Q: The target is a phage protein, with this sequence: MTLLEIKNHLEALNQIAFQLPNGNLVPSHFHVTEVGKIDKNFIDCGGTVRTESVVNFQLWEANDYDHRLHPEKLVSIIELSQRLLKLDENLDIEVEYQDETIQKYNLDINNGVFQLTSKFTDCLAKDNCGIPQEKPKKNLNQLTQPANTCTPNSGCC

The starting minibinder is: GRERFFFFTNSLVYRDRDGNETRFEPGPGETFIERLRFVLEQNPEFTAAERDEVVAAAERAFARQ

Folding the sequences together gives this model.
């Protein structure tokens, strides 16, 4: 979901709700504590250098249980942020929120409720196209070789 | 780089990619909007037109309506 798209959705809403992947809602007294631009420079699993930019929203709740963020207020925060940070409206949105641990989410919408979706993907670039993260302290110093995949991370068992 | 803002109900903080913070907290007898305009005037990255647009957006964001 882009910055332009969330503004369009917010104009049609009378309340804001974010739903976590487990189905629970972010508490209704949440704040948007941060709006930022993140420029990501990385190398993908094919060795290609990539540059991506996203708008990051940080959500957080405190002990002000009566607080409510209304859609028109979030639109105004977004518009201020666009001008202060000189944001392109076509940038995608990333949402950061701490439930048990701090996690980052993609943003979608379903039936007027914003959906926080996992950013974790299979075959991450660091995997050399195939090995999940099963090898962190793999076998310490045991001889039990994990019987490397017959091709490096190409889906060979 | 990354740039970040912090929004709280009663304050605005700008944080640059080096972690330096600029706070838009008004001084005695100063409005938040007056403080914001003054801080933006010190920043060479903003033209006069860009400062006016930011101030107009801030007036909408911190309006009581």
């Amino acid at each position: 979901m882009t910055l332009l798209e969330i503004k369009n959705h917010l104009e049609a809403l009378n309340q804001i709700a974010f739903q976590l992947p487990n189905g629970n809602l972010v508490p209704s007294h949440f704040h948007v504590t941060e709006v930022g631009k993140i420029d990501k420079n990385f190398i993908d699993c094919g060795g290609t250098v990539r540059t991506e930019s996203v708008v990051n929203f940080q959500l957080w709740e405190a002990n002000d249980y009566d607080h409510r963020l209304h859609p028109e207020k979030l639109v105004s925060i977004i518009e201020l942020s666009q001008r202060l940070l000189k944001l392109d409206e076509n940038l995608d949105i990333e949402v950061e929120y701490q439930d048990e641990t701090i996690q980052k989410y993609n943003l979608d919408i379903n039936n007027g409720v914003f959906q926080l979706t996992s950013k974790f993907t299979d075959c991450l670039a660091k995997d050399n196209c195939g090995i999940p993260q099963e090898k962190p302290k793999k076998n310490l110093n045991q001889l039990t070789q994990p019987a490397n995949t017959c091709t490096p991370n190409s889906g060979c068992c | 780089g990354r740039e970040r803002f912090f929004f709280f109900t009663n304050s605005l903080v700008y944080r640059d990619r080096d972690g330096n913070e600029t706070r838009f907290e008004p001084g005695p007898g100063e409005t938040f909007i007056e403080r914001l305009r003054f801080v933006l005037e010190q920043n060479p990255e903003f033209t006069a037109a860009e400062r006016d647009e930011v101030v107009a957006a801030a007036e909408r964001a911190f309006a009581r309506q």

Every structure here is predicted, and each verdict on binding comes from scoring those models, not from measurement.

What do the binder mutations L12→M and A58→F do?

A: The mutant ranks far worse, and no reliable pose emerges. In the starting design, L12 grazes target L84 and helical A58 rests against target L80. A phenyl ring may not fit where a methyl group sat, though either mutation could be responsible.

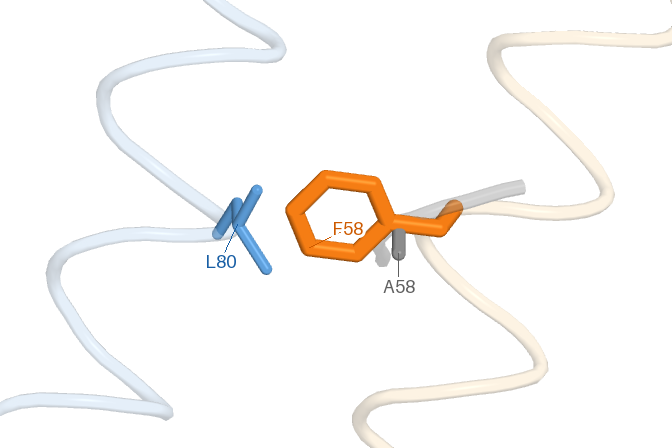
A58→F overlaid on the parent pose near target L80, with the old side chain gray, the new one orange and target residues blue. In every panel, a dashed line is a polar contact in that particular model; the description keeps to bonds found in a majority of the models.

Q: What about Y14→S with V54→F?

A: Predicted binding is much weaker, with no dependable placement. Y14, on the binder's second strand, lay against target L85, and helical V54 against target R83 and L84. Serine may leave a gap, while phenylalanine may crowd the helix contact.

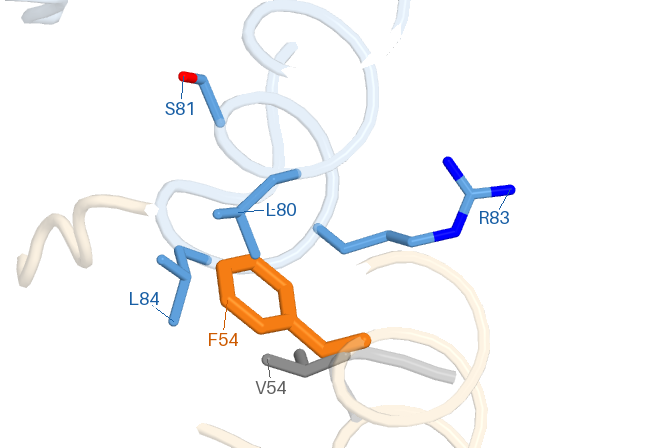
V54→F on the parent pose, beside target L80, R83 and L84.

Q: How do R2→E and A61→L fare?

A: Predicted affinity rises, and this mutant becomes the parent sequence. Position 2, on the first strand, touches target I38 with either residue. A61 met target S76 and L80 and made a backbone hydrogen bond to K73; leucine instead packs against K73, S76 and I77. It plausibly fills more of the space along that target helix, although the charge reversal may contribute.

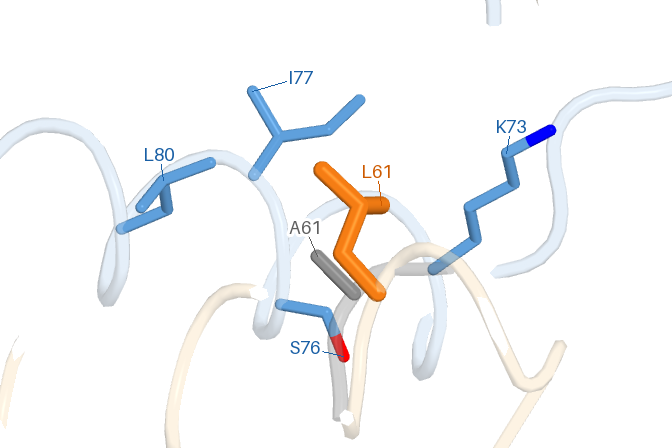
A61→L among target K73, S76, I77 and L80.

Q: Suppose F5→W, F46→W and A57→R go in together?

A: The result is far inferior by the score and has no trustworthy pose. F5 covered target L84 and L85, loop residue F46 met L84 and K86, and A57 sat on L80. Each replacement is bulkier, so crowding of this leucine patch is a reasonable guess.

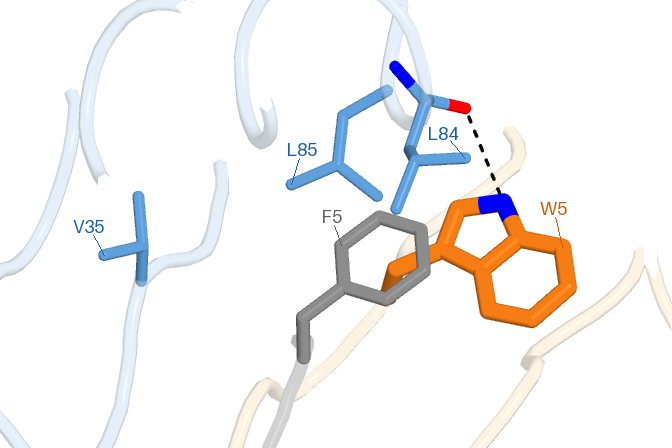
F5→W near target V35, L84 and L85.

Q: And E2→A with A58→M?

A: This pair ranks worse. Alanine gives up the contact E2 had with target I38, presumably for lack of reach. M58 still meets target L80, as A58 did, so its extra length finds no new partner.

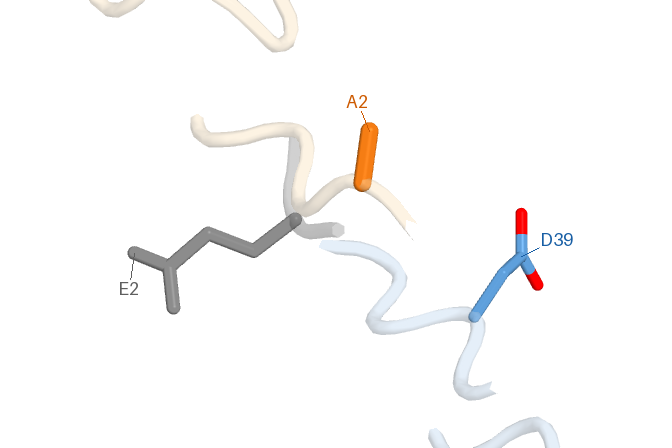
E2→A near target D39, with the old binder overlaid on the new pose.

Q: What happens with A57→R and F62→I?

A: Predicted affinity falls sharply, and the binder cannot be placed with confidence. F62 had no stable target contact, whereas A57 lay on target L80. Both mutants carrying R57 lose their pose, suggesting that a long, charged side chain suits this nonpolar spot poorly, but it never appears alone.

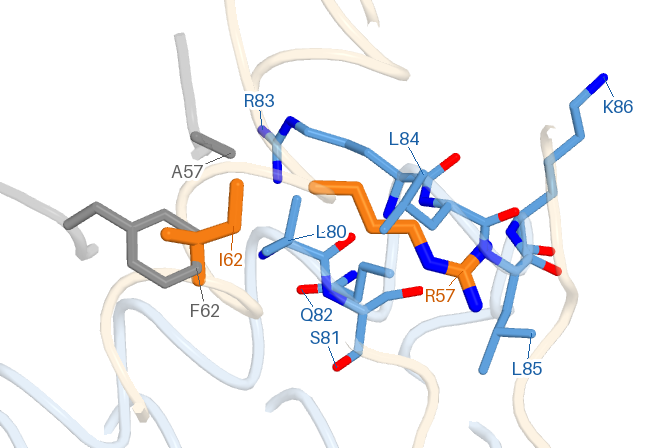
A57→R and F62→I on the parent pose, by target residues L80 through K86.

Q: How does F46→Q with F62→Y compare?

A: Predicted binding is weaker. Glutamine drops the packing of F46 against target L84 and K86, while Y62 gains only a faint touch on L80. Target K86 also loses its hydrogen bond from the binder's E45 backbone and its salt bridge with binder E50. The ring at 46 may help hold that loop in place.

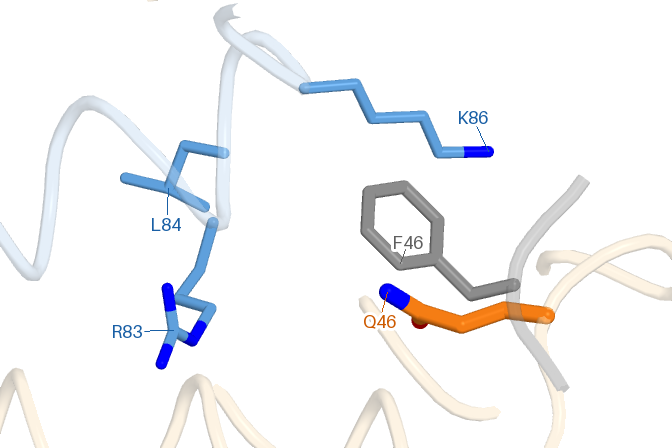
F46→Q beside target R83, L84 and K86.

Q: What comes of E45→D, F46→H and E53→R?

A: The mutant ranks far worse, without a convincing pose. Binder E45 and F46 both engaged target K86, and E53 brushed target R83. Arginine at 53 could be repelled by this basic stretch, and histidine is more polar than phenylalanine, but the effects cannot be separated.

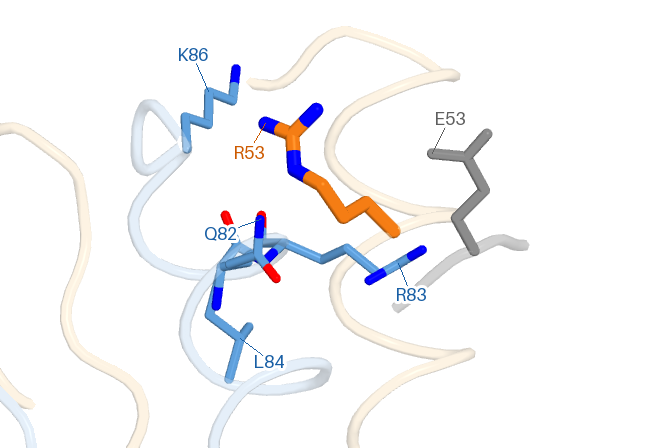
E53→R on the parent pose, near target Q82, R83, L84 and K86.

Q: What about F46→V with L61→Y?

A: By the score, it is far inferior. Valine loses the contacts with target L84 and K86, and the binder's E45 no longer hydrogen bonds to K86. Y61 keeps target K73 and I77 and trades S76 for L80, while the backbones of binder Y61 and R64 bond to K73. Those gains apparently cannot offset the loop's losses, or tyrosine carries its own cost.

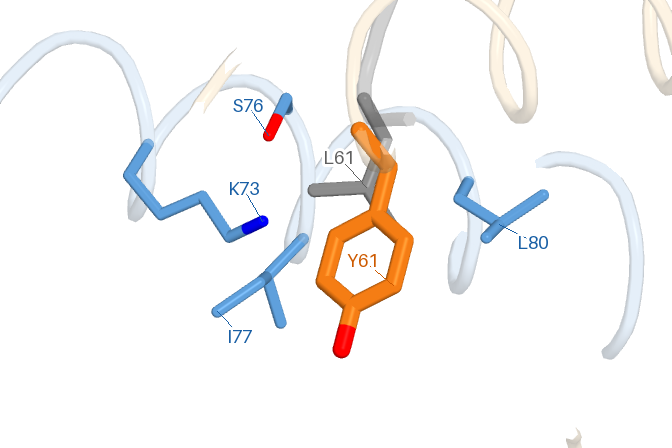
L61→Y among target K73, S76, I77 and L80.

Q: How do F5→A, L12→V and R64→L turn out?

A: Predicted binding is stronger, making this the new parent sequence. A5 gives up the ring's contacts with target L84 and L85 but keeps the backbone hydrogen bond to V35. V12 grazes target L84, as leucine did. R64 had no lasting contact, whereas L64 packs against target E72 and K73, perhaps along their hydrocarbon stems. Binder R60 also no longer sits close to the like-charged target R83. Any of these changes could help.

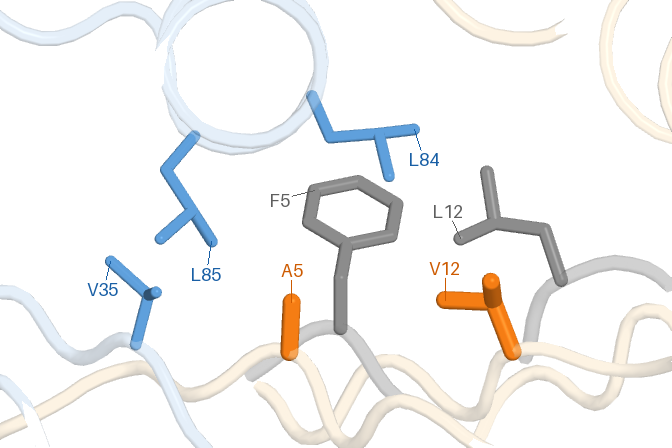
F5→A and L12→V near target V35, L84 and L85.

Q: And E3→S, F8→I and E50→D?

A: Predicted affinity falls. S3 loses the backbone hydrogen bond E3 made with target K37, and the bonds from binder G1 to target D39 and binder R4 to target N56 disappear too. Position 8 stays out of steady contact, and D50 retains the salt bridge to target K86. Looser pairing between the binder and target strands seems the likeliest cause.

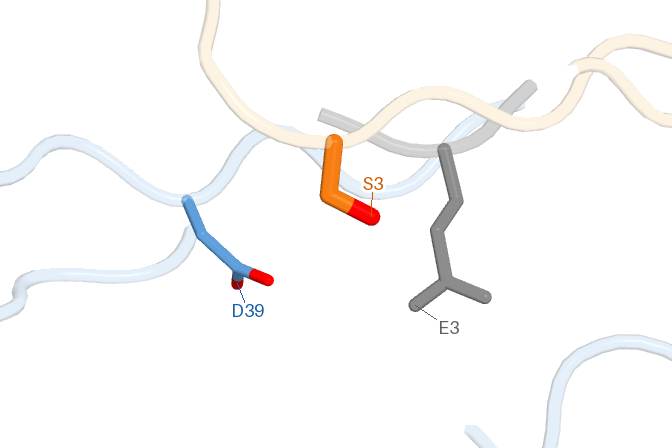
E3→S near target D39, with the old binder overlaid on the new pose.

Q: What do L36→M and V54→T do?

A: They rank better and are carried forward. From the binder's first helix, M36 reaches target L80, which L36 did not steadily touch. Threonine, close to valine in shape, keeps the packing on target R83 and L84. The flexible methionine may account for the gain, though it is not tested alone.

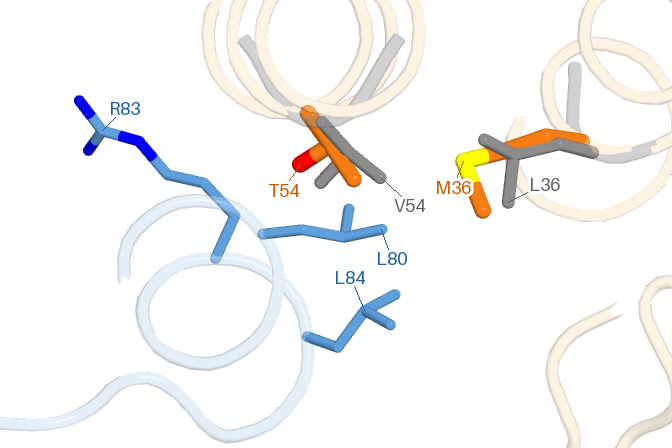
V54→T and L36→M around target L80, R83 and L84.

Q: What follows from A5→S, R17→K and E50→D?

A: Predicted binding is far weaker, and the pose shifts. S5 loses the backbone bond to target V35, K17 loses the salt bridge R17 made with target D39, and D50 loses a slight touch on K86. Binder residues 1 to 3 also let go of the target strand. New packing, including binder F8 on target I77, does not appear to compensate.

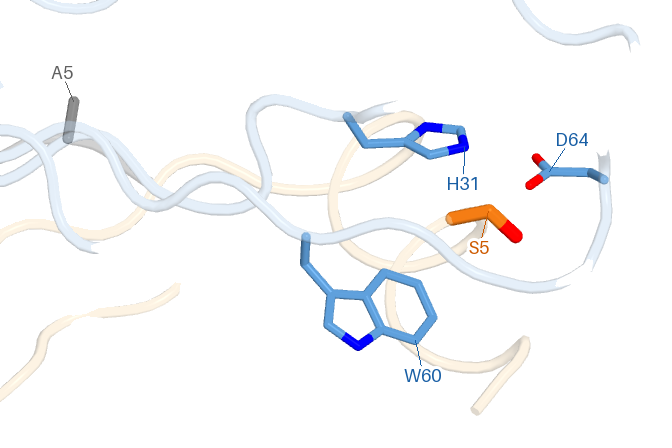
A5→S with target H31, W60 and D64, the old binder overlaid on the new pose.

Q: How about F32→V with F46→Y?

A: This mutant is superior by the score and becomes the parent sequence. Position 32 has no steady target contact either way. F46 packed on target K86, whereas Y46 only skims R83, L84 and K86. Elsewhere, binder A5 gains target L85, F7 gains S81 and Y14 gains L84, while T54 loses L84. The benefit may come from a subtle reseating of the binder's sheet.

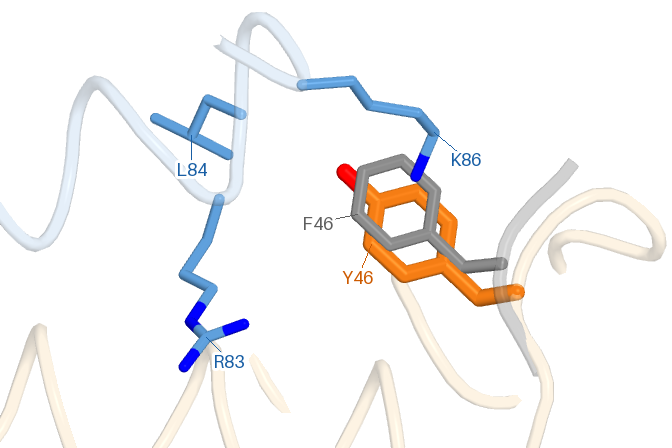
F46→Y beside target R83, L84 and K86.

Q: What is the effect of E3→R, A5→E and F7→M?

A: Predicted affinity drops steeply. The backbone bonds from these positions to target K37, V35 and T33 all vanish, as does binder R17's salt bridge to target D39. F7 had packed on target T33, V35, I77, L80 and S81; methionine merely grazes T33 and E34. Losing that ring and putting a charge where A5 met target L85 probably outweigh the new contacts between the binder's loop and target L84 and K86.

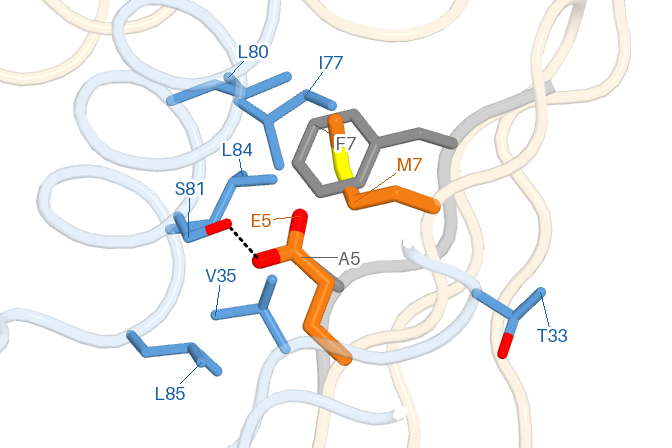
A5→E and F7→M near target T33, V35, I77, L80, S81, L84 and L85.

Q: And R4→V with F6→L?

A: The mutant ranks worse. Both new residues touch target E34, but valine cannot replace R4's salt bridge to it or its contact with G36. Binder E2 now lies near E34, a pairing of negative charges, and binder F7 and Y14 shed some packing. The loss of charge complementarity is a plausible explanation.

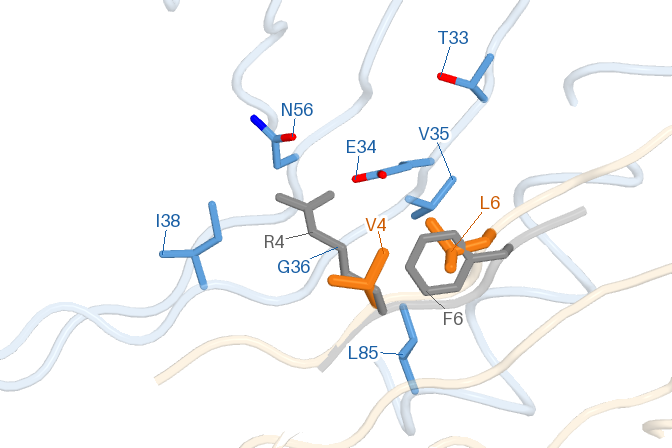
R4→V and F6→L near target E34, V35, G36 and N56.

Q: What about V12→T with E50→D?

A: Predicted binding is weaker. T12 brushes target L80 and L84 just as valine did, but brings a hydroxyl to a nonpolar patch. The shorter D50 no longer reaches target K86, and binder R4 and F7 lose target G36 and T33, respectively. These modest changes leave the cause unclear.

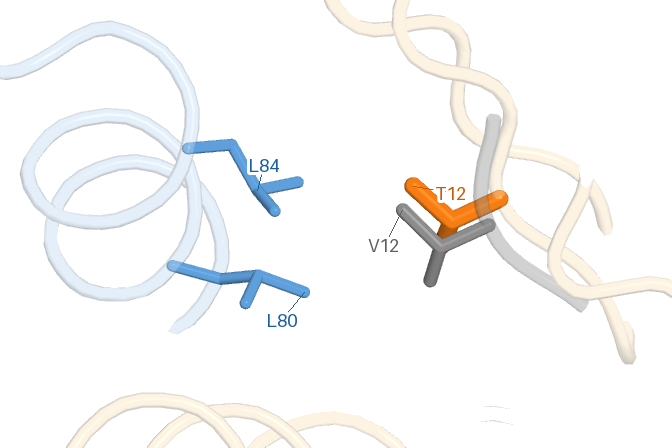
V12→T beside target L80 and L84.

Q: Which design comes out best overall?

A: The parent sequence carrying R2→E, F5→A, L12→V, F32→V, L36→M, F46→Y, V54→T, A61→L and R64→L. It ranks far better than the start and has a confidently predicted interface.

Its sequence is: GEERAFFFTNSVVYRDRDGNETRFEPGPGETVIERMRFVLEQNPEYTAAERDETVAAAERLFALQ

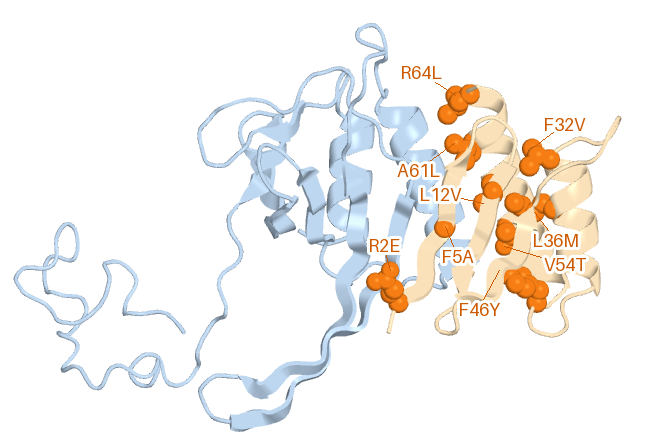
The final complex, with the target pale blue, the binder pale orange and side chains that differ from the start as orange spheres.

Q: What does this target want from a binder?

A: The predictions favor a strand whose backbone, at binder positions 1, 3, 5 and 7, pairs with target D39, K37, V35 and T33. Arginines at binder 4 and 17 complement target E34 and D39, and an aromatic F7 fits between the target's strand and helix.

They also favor covering target L80, L84 and L85 with binder A5, Y14, F24, M36, A57 and A58, with a compact residue at 54 and leucines at 61 and 64 along the target helix near K73. Binder E53 and R60 form salt bridges with target R83 and E79. At 46, phenylalanine or tyrosine does best.

The models argue against bulky replacements at 54, 57 and 58, tryptophan or polar residues at 5, aspartate at 50, and anything that loosens the strand pairing. Because the mutations come in groups, these preferences for individual positions remain inferences.